Researcher: The target is UPF0250 protein CMP07_13270, from Gammaproteobacteria.

Target sequence: MNIKLDTEGALEFPCRYPVKAMTHARERALDQVITAIANQGADPDRASVTVRPSRNGRFQSITVEVHAQSRTQLESVYSSLRALDVVVMTL

Starting minibinder: SILLKHISEVSDAFADLAEEVAEGDKKLTEKDVRKKMRKFQKKQLKKLKKKLKKAGVSKKQSKKDIRILKLFLAYLAPVLMKFYREAKAAAQ

A model of the two together, with the target as the first chain:
Amino acid sequence: MNIKLDTEGALEFPCRYPVKAMTHARERALDQVITAIANQGADPDRASVTVRPSRNGRFQSITVEVHAQSRTQLESVYSSLRALDVVVMTL
Amino acid sequence: SILLKHISEVSDAFADLAEEVAEGDKKLTEKDVRKKMRKFQKKQLKKLKKKLKKAGVSKKQSKKDIRILKLFLAYLAPVLMKFYREAKAAAQ
């Protein structure tokens, strides 16, 4: 379940969609997030990436806009992110 | 949407809470963590309620938005407990 996606109602595809992942603050975390999105064919926009560390830097929130062709593809992006050990939760 | 922006802010604040619980005092108990979560939930609900009132959102729509935030917060509660338990295990 992704509360943000389920709450937005009808999206028109293709669209740019902001995907957010809270991760452990590990060196390869961003690379793993981007790779997981790309592997689903959703063309992550590297220029859109923002990273917000937690207060002491143990966790981070990574936001990246993706190009989604369908709701099914976007759902596969979220499933792939949740499968990463480094990812705590997704929005 | 006011709700969706607030949910994103809640996730950022939750990262700070998860960190506090994971790196907090070694005497933290599960009861302490559950209490922190309840306080966090109350705070975030109050914040959304104020934002919705200030923006003039109807009472009917505000009730729907609050219900959705409650669902998100309920989802976050077991995630926080998982971090607490993992941090406890790693300390041994």

Modeller: Every structure and outcome here is a computed prediction, not a laboratory measurement.

Researcher: What happens with Glu19 to Asn, in the binder's first helix?

Modeller: Predicted binding is much weaker, so Glu19 stays. Glutamate hydrogen-bonds to the target's Ser54 and to its loop backbone from Arg55 to Arg58. Asparagine loses those bonds and only rests against target Asn56 and Phe59. A shorter, neutral amide probably suits this arginine-bearing loop less well than a carboxylate.

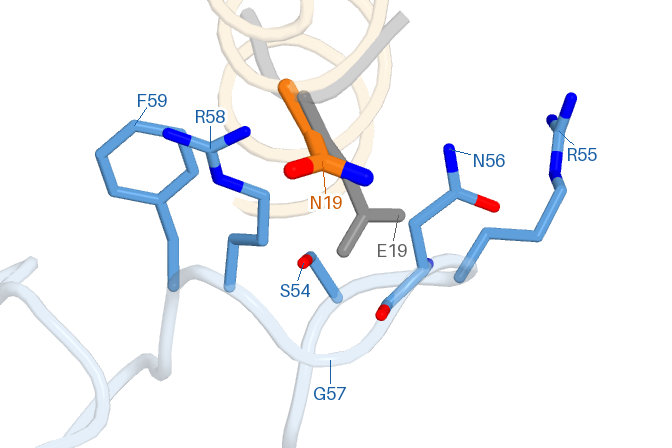
Binder Glu19 (gray) to Asn (orange), with target residues Ser54 through Phe59 in blue. The close-ups each come from a single predicted structure, whose polar contacts are dashed; the description keeps to bonds found in a majority of the models.

Researcher: And Leu4 to Arg, near the start of that helix?

Modeller: This mutant underperforms in silico. Leucine lies against the target's Lys4, Thr7 and Glu8, whereas arginine keeps only Glu8, forming a salt bridge. The charge pair apparently cannot replace the broader packing, and Leu4 remains.

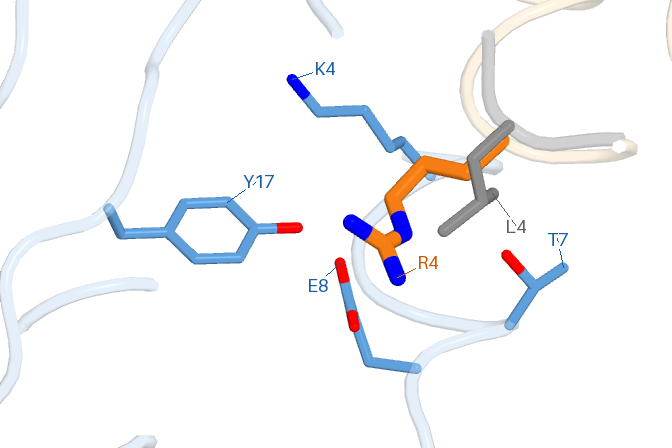
Binder Leu4 to Arg, beside target Lys4, Thr7, Glu8 and Tyr17.

Researcher: How about Phe14 to Met, midway along the helix?

Modeller: The modelled interaction gets weaker. The ring contacts the target's Met22 and Met89, while methionine only grazes Met89. A broad, flat side chain seems to cover this nonpolar patch better, so Phe14 is kept.

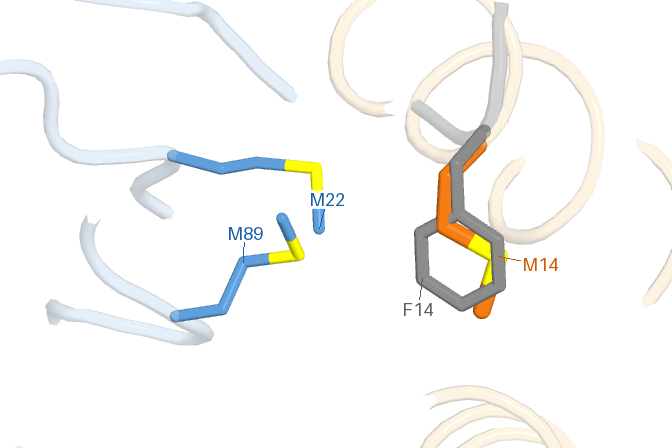
Binder Phe14 to Met, with target Met22 and Met89.

Researcher: What does Phe72 to Arg do in the binder's third helix?

Modeller: Predicted binding is about the same. Phenylalanine touches the target's Ile3 and Leu91. Arginine retains Leu91, perhaps through the nonpolar part of its side chain, while binder Leu4 trades its partners for target Pro18. The starting sequence remains the working design.

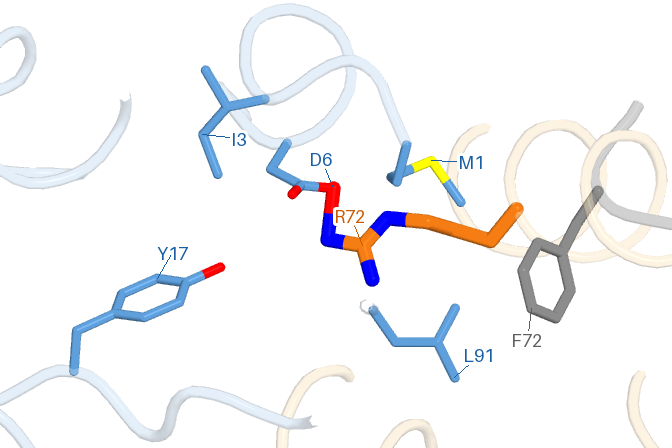
Binder Phe72 to Arg, among target Met1, Ile3, Asp6, Tyr17 and Leu91.

Researcher: And Phe83 to Val, further along that helix?

Modeller: That swap is predicted to boost binding greatly, and it enters the working design. Phenylalanine meets the target's Phe59 and Val88, and valine only Phe59. Elsewhere, binder Ala22 reaches target Phe59, and binder Glu23 and Tyr75 gain hydrogen bonds to target Asn56 and the Thr90 backbone, respectively. Binder Phe14 loses target Met89, and binder Glu23 its salt bridge to target Arg58. Removing the bulky ring may let the helices settle more comfortably.

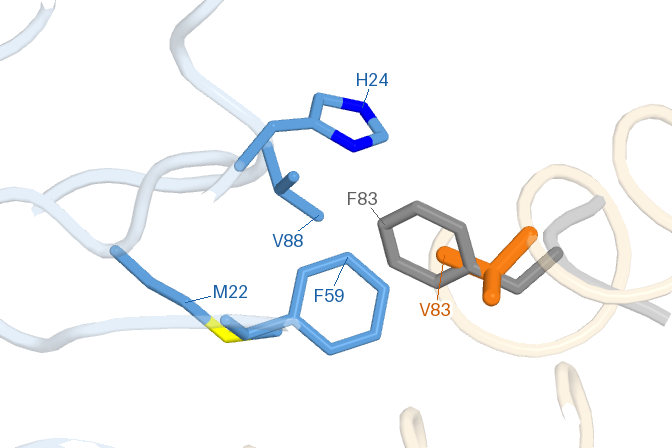
Binder Phe83 to Val, near target Met22, His24, Phe59 and Val88.

Researcher: With Val83 in place, what about Phe72 to Leu?

Modeller: The modelled interaction holds level, and Phe72 stays. Leucine reaches the same target residues, Ile3 and Leu91. Together with the arginine mutant, this suggests that the position does not need an aromatic ring.

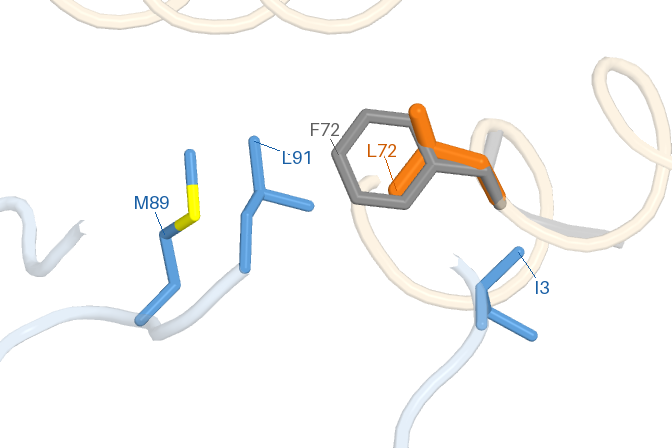
Binder Phe72 to Leu, with target Ile3, Met89 and Leu91.

Researcher: How does Glu19 to Asp fare?

Modeller: Predicted binding is stronger, and Asp19 joins Val83 in the working design. Aspartate keeps the hydrogen bonds to the target's Ser54 and its backbone from Asn56 to Arg58. It gives up target Arg55 and Phe59 but adds a salt bridge to Arg58. Asparagine is nearly the same size and does poorly in the starting design, so the carboxylate is probably what matters, with the shorter chain placing it better.

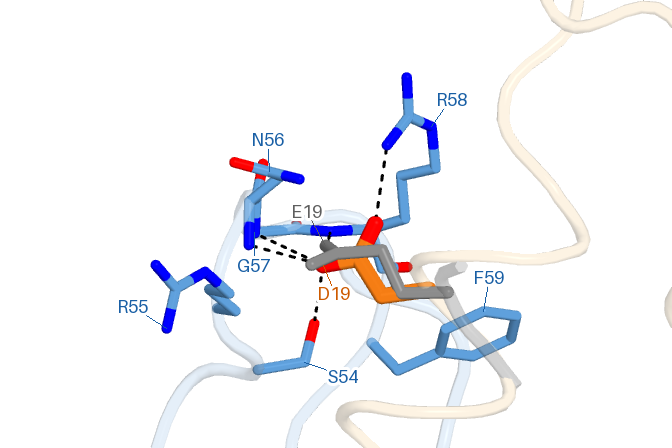
Binder Glu19 to Asp, against target Ser54 through Phe59.

Researcher: What about Glu23 to Lys, in the loop after the binder's first helix?

Modeller: It is neutral in silico and is not kept. Glutamate leans on the target's Arg58, which lysine only brushes. The working design has no salt bridge from Glu23 to lose, which may explain why reversing the charge is tolerated.

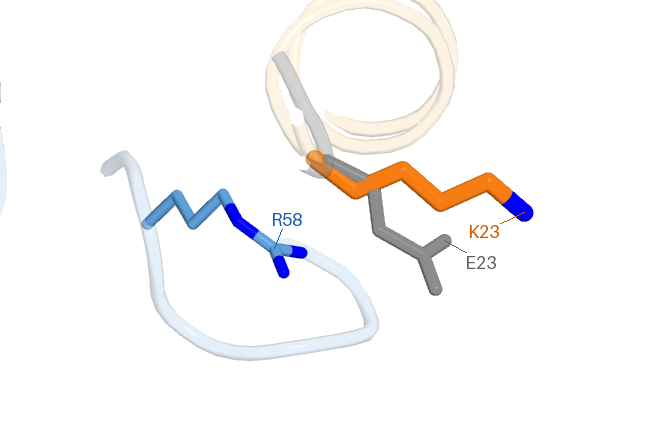
Binder Glu23 to Lys, beside target Arg58.

Researcher: And Ser8 to Asp, in the first helix?

Modeller: Predicted binding hardly moves, so Ser8 stays. Serine hydrogen-bonds to the target's Lys20, and aspartate forms salt bridges with both Lys4 and Lys20. Binder Ile7 and Phe72, however, lose contact with target Leu91. That loss, or the cost of stripping water from the charges, may cancel any gain.

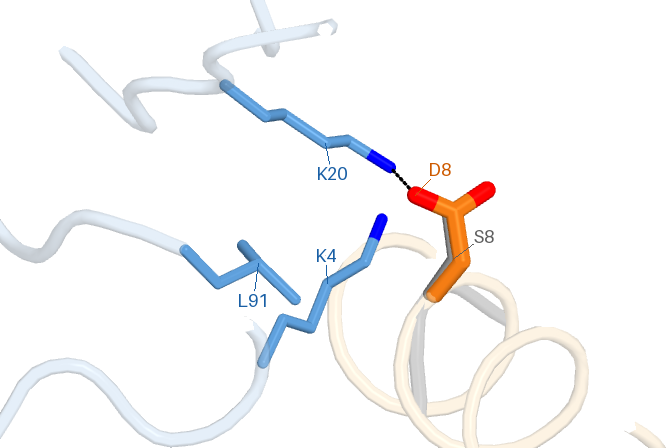
Binder Ser8 to Asp, with target Lys4, Lys20 and Leu91.

Researcher: What comes of Asp16 to Tyr, two turns along?

Modeller: The swap is computed to be unfavorable and is dropped. Aspartate makes a salt bridge with the target's Arg52 and a hydrogen bond to its Arg55 backbone. Tyrosine lies against target Ser54 and Arg55 but makes neither bond. Binder Asp12 picks up a bridge to that same Arg52, apparently without making up the difference.

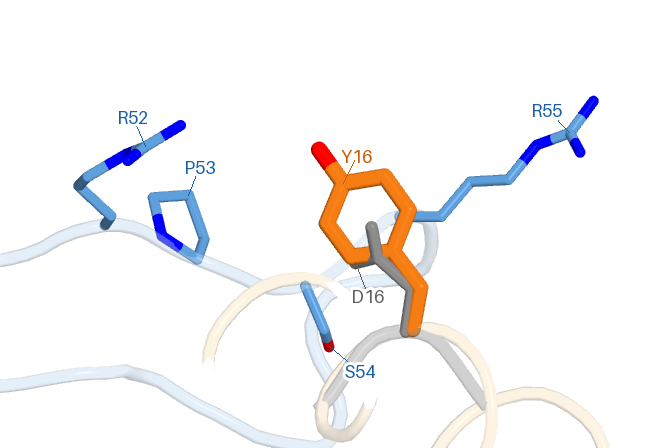
Binder Asp16 to Tyr, near target Arg52, Pro53, Ser54 and Arg55.

Researcher: How about Tyr75 to Asp, in the third helix?

Modeller: The modelled interaction is essentially unchanged, and Tyr75 remains. With Asp19 in the working design, this tyrosine has no lasting target contact, and its replacement only skims target Met1. There seems to be little to lose or gain.

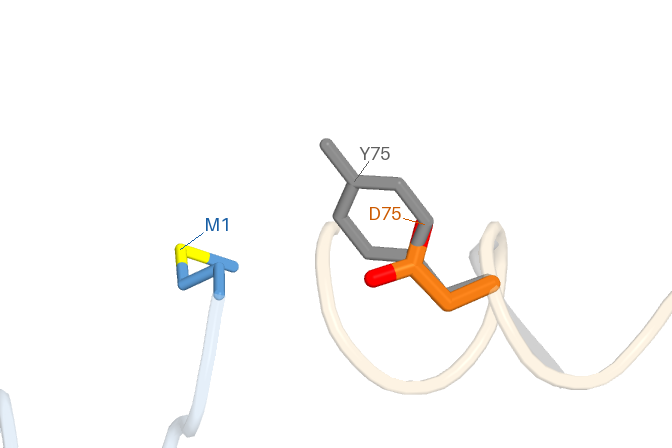
Binder Tyr75 to Asp, with target Met1.

Researcher: And Ile68 to Gln, earlier in that helix?

Modeller: The mutant ties with the working design in silico and is set aside. Both side chains sit against the target's Ile3, so this contact appears not to require a strictly nonpolar residue.

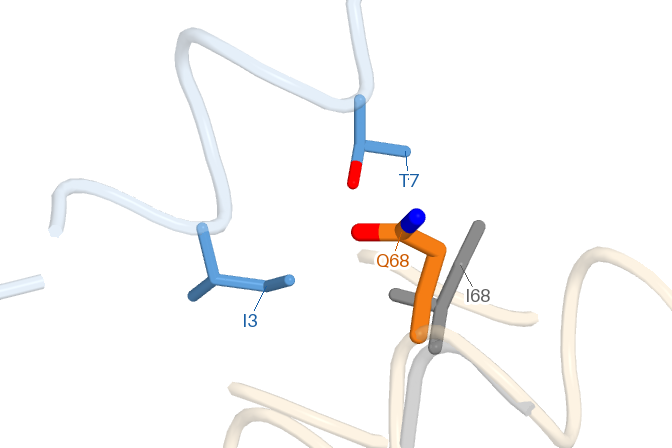
Binder Ile68 to Gln, beside target Ile3 and Thr7.

Researcher: What does Tyr75 to Ser do?

Modeller: It leaves predicted binding about where it is, so tyrosine stays. Neither residue holds a persistent contact with the target, which fits the aspartate result at this position.

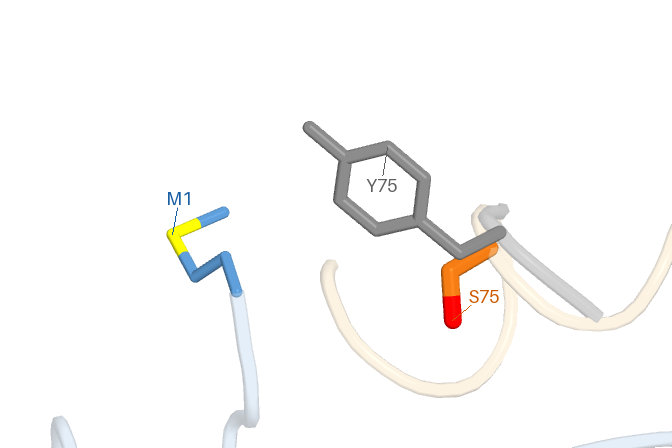
Binder Tyr75 to Ser, with target Met1.

Researcher: What about Val83 to Met?

Modeller: Computed binding is comparable, and Val83 is retained. Methionine keeps the target's Phe59 and restores contact with its Val88. Touching Val88 is therefore unlikely to be phenylalanine's problem. More plausibly, a rigid ring fits badly where a small or flexible chain can be accommodated.

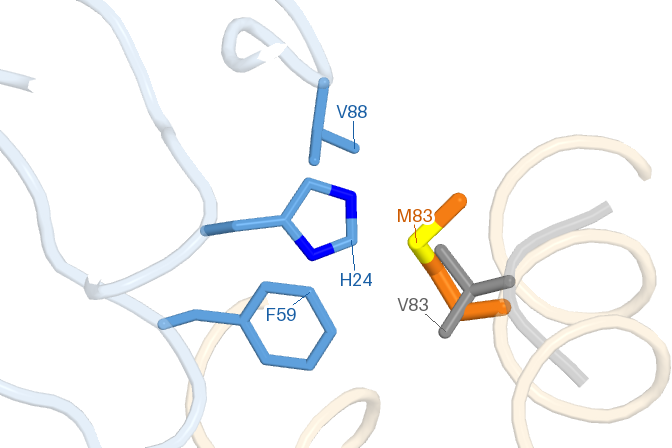
Binder Val83 to Met, near target His24, Phe59 and Val88.

Researcher: And Lys27 to Gly, in a binder loop?

Modeller: No real change is predicted, and the swap is not carried forward. Neither residue engages the target, and any extra flexibility from glycine seems not to affect the interface.

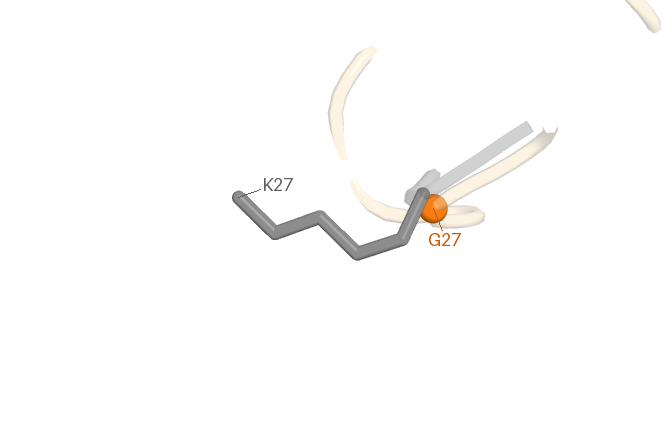
Binder Lys27 to Gly, with no target residue close enough to draw.

Researcher: How does Ser8 to Ala fare?

Modeller: Modelled binding stays much the same, and the working design keeps serine. Alanine loses the hydrogen bonds to the target's Lys20 and only just reaches its Leu91. Binder Ser11 also lets go of that lysine, so these serine bonds seem to contribute little.

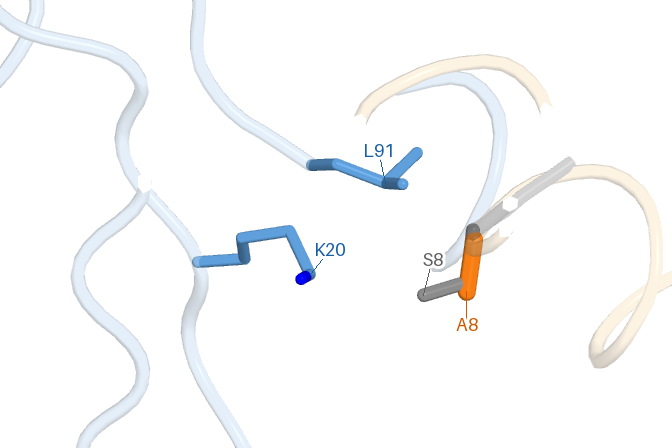
Binder Ser8 to Ala, with target Lys20 and Leu91.

Researcher: What happens with the neighbouring Ile7 to Met?

Modeller: The swap is computed to be neutral, so Ile7 stays. Isoleucine contacts the target's Ile3 and Leu91, and methionine only Leu91. Meanwhile, binder Tyr75 regains its hydrogen bond to the target's Thr90 backbone, and binder Ser11 loses its bond to target Lys20. These shifts may roughly balance.

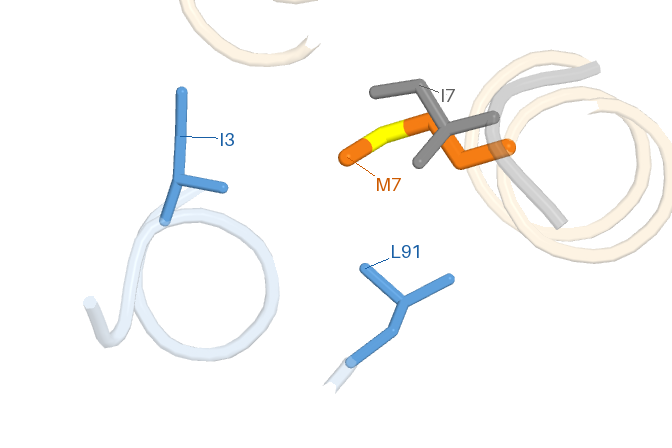
Binder Ile7 to Met, beside target Ile3 and Leu91.

Researcher: Which design comes out best overall?

Modeller: The one carrying Phe83 to Val and Glu19 to Asp. Its predicted binding is much stronger than the starting design's, and its interface is modelled with confidence.

Final sequence: SILLKHISEVSDAFADLADEVAEGDKKLTEKDVRKKMRKFQKKQLKKLKKKLKKAGVSKKQSKKDIRILKLFLAYLAPVLMKVYREAKAAAQ

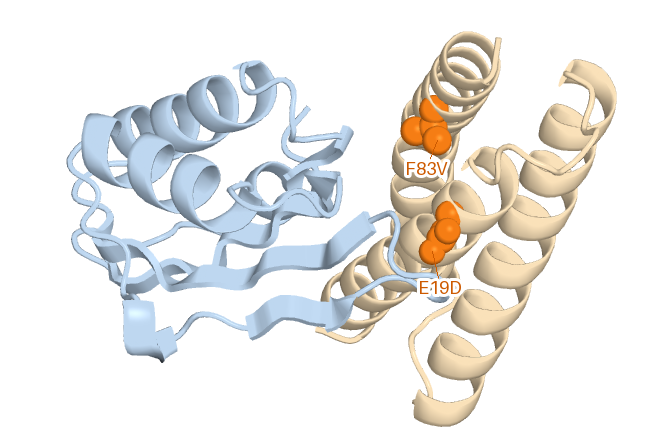
The whole final complex, with the target pale blue, the binder pale orange, and binder Asp19 and Val83 as orange spheres.

Researcher: So what does this target want from a binder?

Modeller: The predictions favor carboxylates facing the target's stretch from Arg52 to Arg58. Binder position 19 does best with aspartate, which bonds to the loop backbone and pairs with target Arg58, while binder Asp16 pairs with target Arg52. They also favor nonpolar packing, with binder Leu4 against the target's Lys4, Thr7 and Glu8, binder Phe14 on target Met22, and valine or methionine at binder position 83 beside target Phe59. Binder positions 7, 8, 23, 27, 68, 72 and 75 tolerate the swaps tried, without predicted benefit.

The binder choices to avoid are a neutral amide at 19, tyrosine at 16, arginine at 4, methionine at 14 and phenylalanine at 83, each of which is predicted to diminish binding. A new salt bridge alone is no guide: at binder positions 4 and 8 it comes with lost packing and brings no computed gain.